The target is a polysaccharide lyase 14 domain-containing protein from bdelloid rotifers, possibly a single domain of it. The site addressed by the binder, a nanobody, consists mostly of β-strands with adjoining loops.

Target sequence: MTSSGTLRITLQKNALSGAGGLISNTKLTDGSAYELDFDVKFHSQFDWSRGGKVGFGFGLGNGNTGCNVATDGNGGTLRLMWYNNPSTKRVYFHPYLYHKDMPGPCGDNFGKSYPSGGSIEKGKWYKVHMYVKSNTGSNKNGRVQVKINGVTLIDQDIRWTTNDSKRLINNLSFHSFRGGKGDEWKSNTDGYIYYDNLMVRQIS

Starting nanobody: QVQLVESGGGLVQPGRSLRLSCAASGYSFIVIYMAWYRQAPGKQRELVASIFLDGTANYADSVKGRFTISRDNGKNTVYLQMNSLKPEDTAVYYCNVLSKNYWGQGTQVTVSS

Numbering is sequential along each chain and follows no antibody scheme. The site combines hydrophobic target residues, including Leu7, Phe56, Leu172 and Phe174, with the stretches Leu22 to Thr26 and Asp196 to Arg201. All structures are predicted, and all outcomes are computed from those interfaces rather than measured. Each mutant is compared with the parent sequence, the best design so far, which stays in place unless outranked.

## Phenylalanine at 32

The first mutant has phenylalanine in place of Ile32, a CDR1 residue resting against target Leu172, Leu198 and Val200. It ranks worse. No reliable pose emerges, but the ring may be too bulky for this patch.

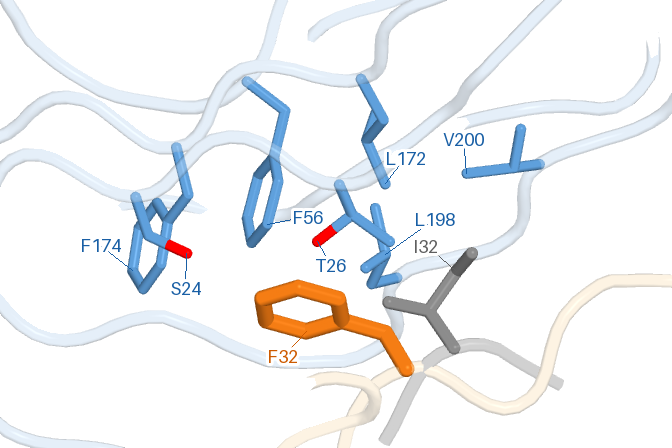
Phenylalanine (orange) in place of Ile32 (gray), with target residues in blue, including Leu172, Leu198 and Val200. The close-ups each come from a single predicted structure, whose polar contacts are dashed; the text goes by what most predictions agree on, which may be fewer bonds.

## Leucine at 32

Leucine in place of Ile32 offers the same three target residues an isomeric side chain. The modelled interface deteriorates sharply. The pose is again uncertain, though the two results suggest that shape matters beyond hydrophobicity.

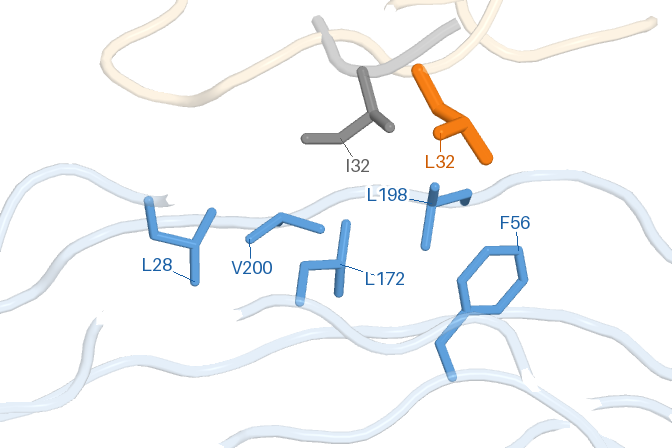
Leucine in place of Ile32, with target Leu172, Leu198 and Val200.

## Threonine at 100

In CDR3, threonine in place of Lys100 removes a side chain that touches target Thr6 and forms a salt bridge with Asp196. The change is expected to hurt. Losing the charge may contribute, but the new contacts cannot be assigned confidently.

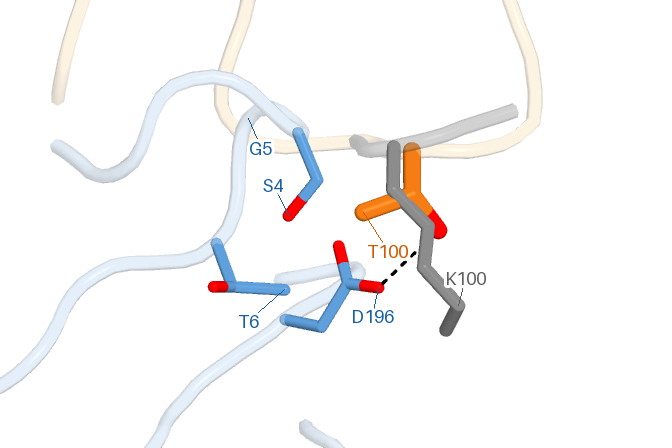
Threonine in place of Lys100, with target Thr6 and Asp196.

## Arginine at 33

Arginine in place of Tyr33 exchanges a CDR1 ring lying against target Met1 for a flexible cation. This mutant is a poorer predicted binder. Without a dependable pose, the cause remains open.

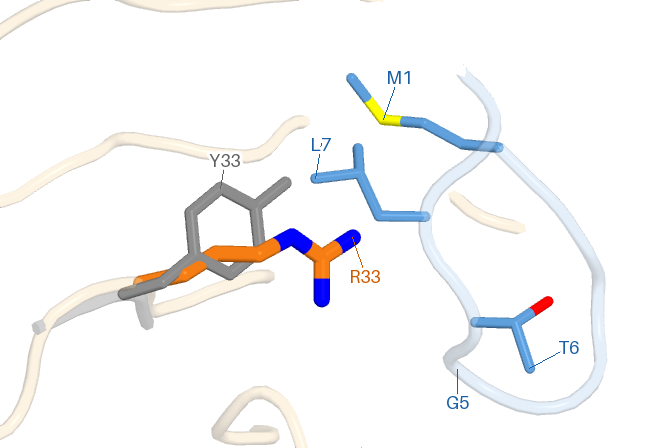
Arginine in place of Tyr33, with target Met1 and Leu7.

## Isoleucine at 98

Isoleucine in place of Leu98 alters a CDR3 residue that contacts target Thr6, Leu7, Asp196 and Leu198 and pairs with the Asn197 backbone. It is predicted to be harmful. The Thr6 and Leu198 contacts disappear, as does the salt bridge of binder Lys100, perhaps because branching nearer the backbone shifts the loop.

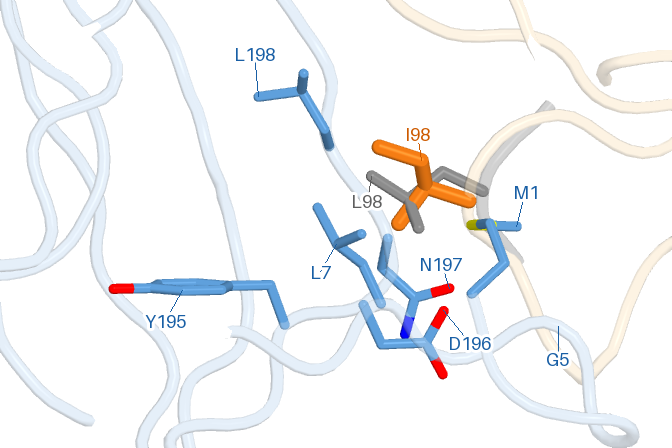
Isoleucine in place of Leu98, with target Leu7, Asp196 and Asn197.

## Glycine at 53, serine at 101

This mutant combines glycine in place of Leu53, which meets target Thr26 from CDR2, with serine in place of Asn101, a CDR3 residue without stable contacts. It ranks better and becomes the parent sequence. Both new residues only graze the target, but binder Asp54 gains a hydrogen bond to target Ser24, and binder Ile30 reaches target Tyr34. Glycine may let CDR2 settle closer, although neither change is tested alone.

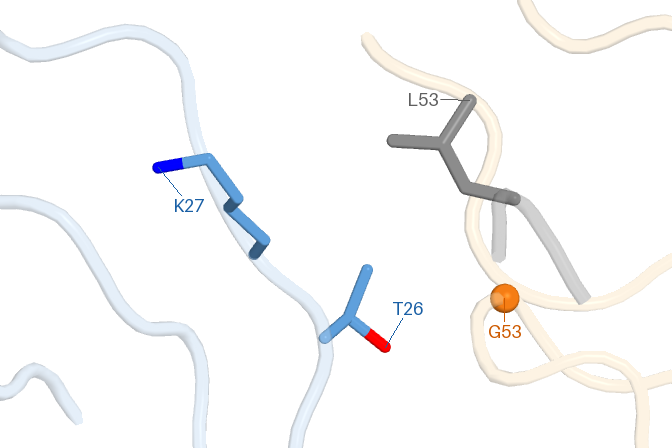
Glycine in place of Leu53, with target Thr26 and Lys27.

## Valine at 58

Valine in place of Asn58 changes a CDR2 residue that just brushes target Met1. The modelled interface improves greatly, and the change is carried forward. Valine makes no persistent contact here, so the benefit is probably indirect. Binder Asp54 now meets target Asn25 and binder Leu98 meets target Phe56, while the framework loses contacts with the target's N-terminus.

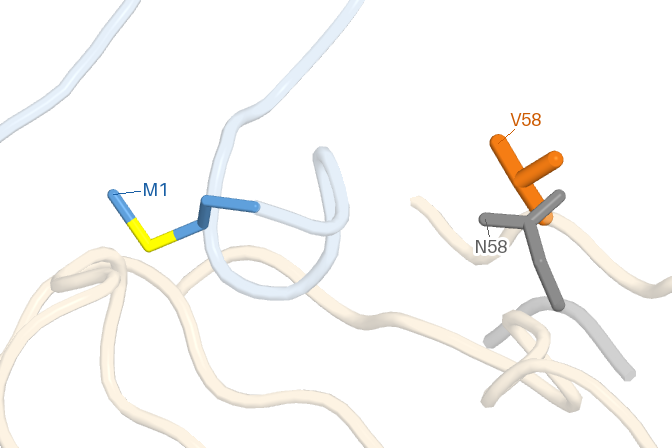
Valine in place of Asn58, with target Met1.

## Leucine at 52, alanine at 98

Leucine in place of Phe52 accompanies alanine in place of Leu98. The CDR2 phenylalanine covers target Leu22, Ser24, Phe56 and Phe174, while Leu98 touches target Leu7, Phe56 and Leu198, among others. The result is a far poorer predicted binder. Leu52 retains only Phe174, and Ala98 makes only a backbone hydrogen bond with Leu198. Lost packing is a likely cause, but it cannot be apportioned between the changes.

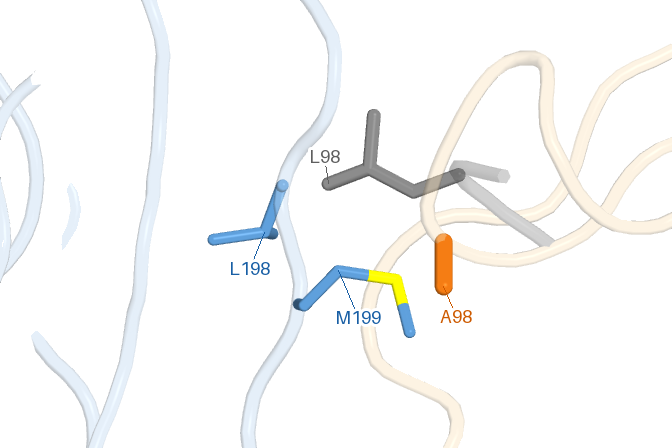
Alanine in place of Leu98, with the old binder overlaid on the new pose beside target Leu198 and Met199.

## Threonine at 29

Threonine in place of Phe29 removes a CDR1 ring that leans on target Met199. The mutant ranks far worse. Threonine keeps that contact, while binder Leu98 loses target Thr6 and Phe56, so the ring may help to orient the whole nanobody.

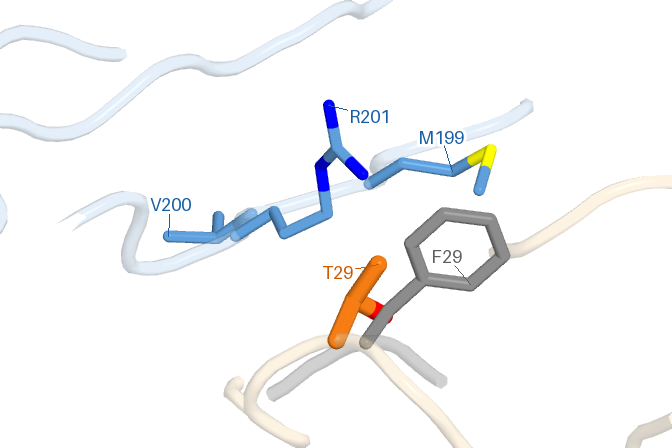
Threonine in place of Phe29, with target Met199, Val200 and Arg201.

## Alanine at 53, isoleucine at 56

Here CDR2 has alanine in place of Gly53, whose backbone now hydrogen-bonds to target Thr26, and isoleucine in place of Thr56, which contacts target Leu22. Together they are expected to hurt badly. Alanine touches Thr26 without the hydrogen bond, and isoleucine only skims target Ile23 and Ser24. Either larger residue could displace the loop.

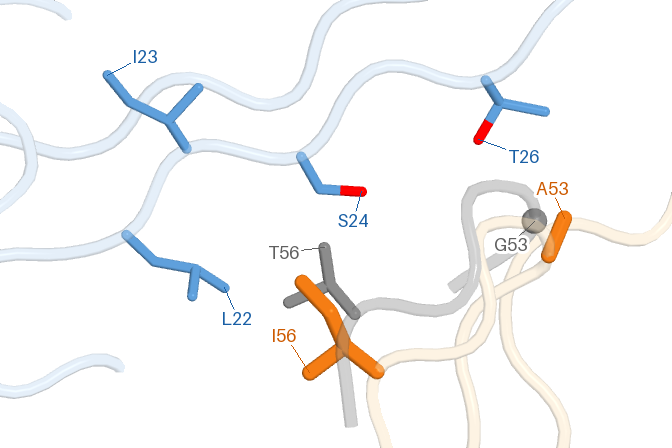
Alanine in place of Gly53 and isoleucine in place of Thr56, with target Leu22, Ile23, Ser24 and Thr26.

## Serine at 53

Serine in place of Gly53 adds a small polar side chain beside the backbone bond to target Thr26. This is predicted to be very harmful. Serine hydrogen-bonds to Thr26, but binder Ile30 loses target Tyr34 and its backbone pairing with Val200. Accommodating even a small group here seems to disturb CDR1.

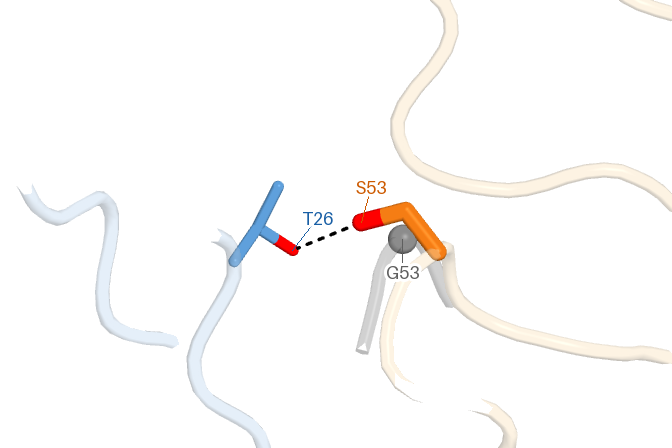
Serine in place of Gly53, with target Thr26.

## Phenylalanine at 96

Phenylalanine in place of Asn96 enlarges a CDR3 residue that scarcely reaches target Gly5. The modelled interface deteriorates. The ring settles on Gly5, apparently at the expense of binder Tyr37, which loses that contact. Binder Ile32 also parts from target Val200.

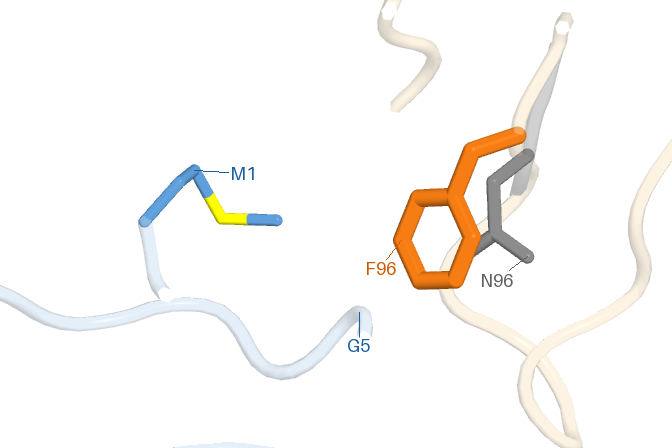
Phenylalanine in place of Asn96, with target Met1 and Gly5.

## Threonine at 53, asparagine at 100

Threonine in place of Gly53 and asparagine in place of Lys100 alter the partners of target Thr26 and Asp196, respectively. The pair ranks much worse. No trustworthy pose is obtained, leaving both added bulk and lost charge as possible causes.

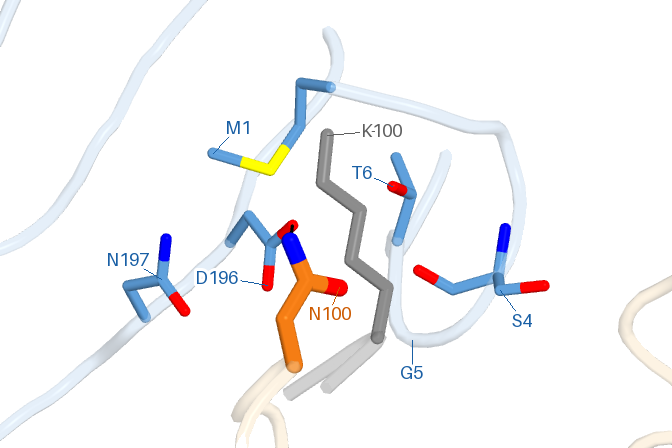
Asparagine in place of Lys100, with target Thr6, Asp196 and Asn197.

## Tyrosine at 53

Tyrosine in place of Gly53 puts a ring where the backbone bonds to target Thr26. Predicted binding is far poorer. Packing against Thr26 replaces the hydrogen bond, and binder Phe52 loses target Leu22 and Ser24, consistent with a side chain here obstructing close approach.

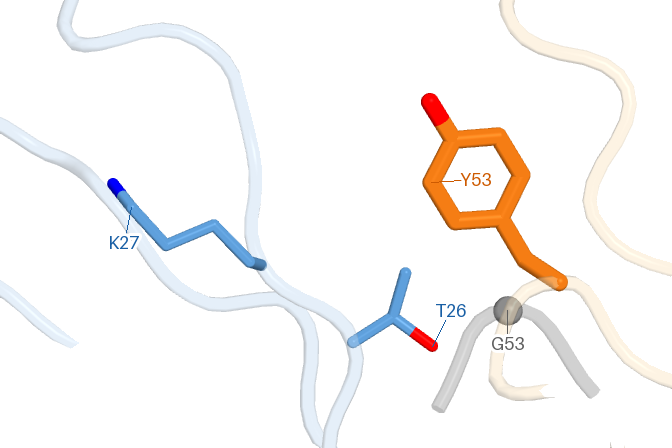
Tyrosine in place of Gly53, with target Thr26 and Lys27.

## Methionine at 30

Methionine in place of Ile30 lengthens a CDR1 residue that contacts target Tyr34 and Val200. The change is predicted to be harmful. Backbone pairing with Val200 survives, but the side chain trades Tyr34 for target Leu28, suggesting that compact isoleucine fits more snugly.

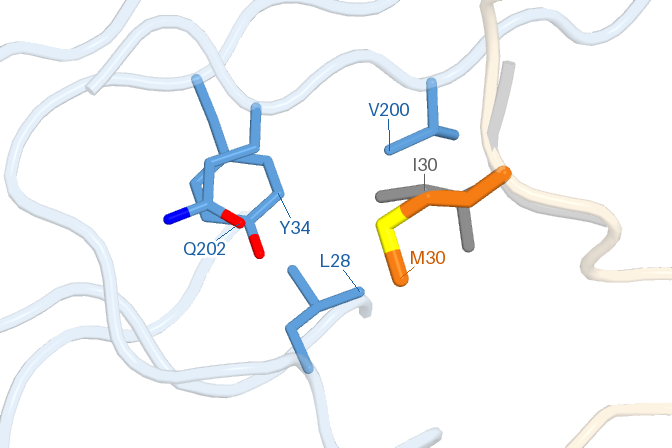
Methionine in place of Ile30, with target Leu28, Tyr34 and Val200.

## Asparagine at 98

Asparagine in place of Leu98 puts an amide where leucine contacts target Thr6, Leu7, Phe56, Asp196 and Leu198. The mutant is a better predicted binder and becomes the parent sequence. Backbone pairing moves from target Asn197 to Leu198, whose backbone also hydrogen-bonds to the amide. Binder Tyr33 now lies against target Phe56 and Leu198, plausibly making up for leucine's packing.

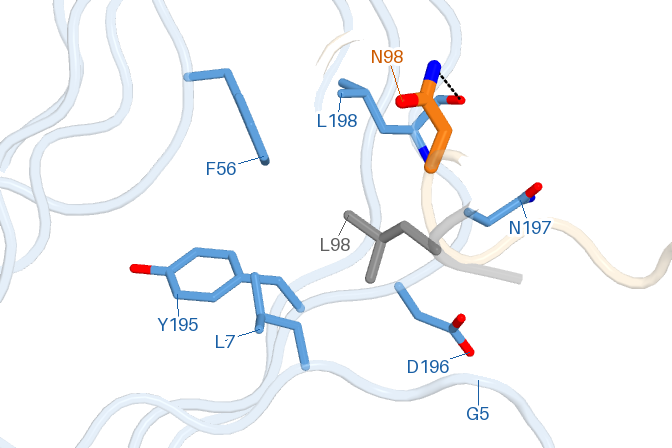
Asparagine in place of Leu98, with target Phe56, Asn197 and Leu198.

## Glycine at 98

Glycine in place of Asn98 removes the side chain bonded to target Leu198. The modelled interface deteriorates markedly. Backbone pairing reverts to target Asn197, and binder Tyr33 loses its new contacts. Binder Lys100 regains a salt bridge with target Asp196, which apparently cannot compensate for the missing amide.

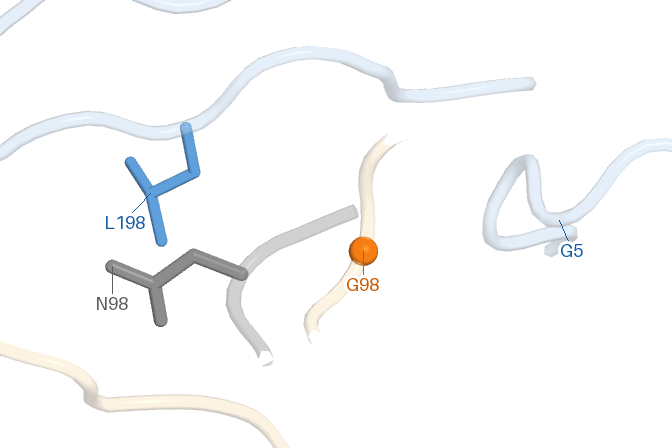
Glycine in place of Asn98, with target Gly5 and Leu198.

## The resulting design

The best design carries Gly53, Val58, Asn98 and Ser101. It ranks far better than the starting nanobody, and its interface is predicted with confidence.

Final sequence: QVQLVESGGGLVQPGRSLRLSCAASGYSFIVIYMAWYRQAPGKQRELVASIFGDGTAVYADSVKGRFTISRDNGKNTVYLQMNSLKPEDTAVYYCNVNSKSYWGQGTQVTVSS

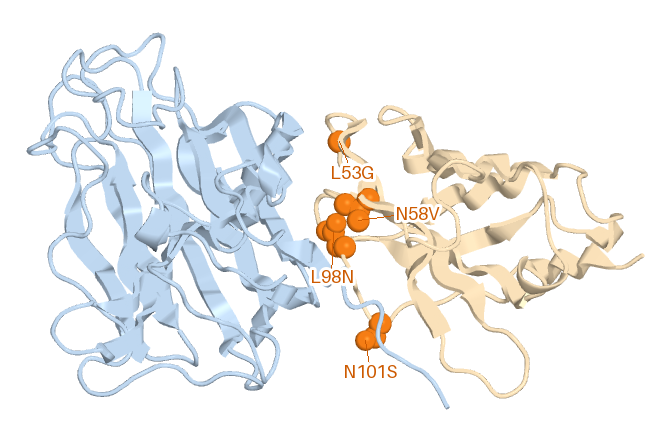
The final complex, with the target pale blue, the binder pale orange and side chains differing from the start as orange spheres.

The predictions favor a binder that pairs with the target backbone at Leu198 and Val200 and surrounds those bonds with well-fitted hydrophobic groups. In CDR1 this means phenylalanine at 29, isoleucine at 30 and 32, and tyrosine at 33. At 98, asparagine outranks leucine, probably because it adds a hydrogen bond, whereas isoleucine and glycine are disfavored. Lysine is preferred to threonine at 100, although the final interface lacks its salt bridge.

In CDR2, the favored arrangement has glycine at 53 against target Thr26, aspartate at 54 bonded to target Ser24, and valine at 58, which finally contacts target Leu22. The ring of binder Phe52 packs broadly, though its contribution is never isolated. The predictions argue against a side chain at 53, a bulky ring at 96, and even seemingly conservative hydrophobic exchanges at 30 and 32.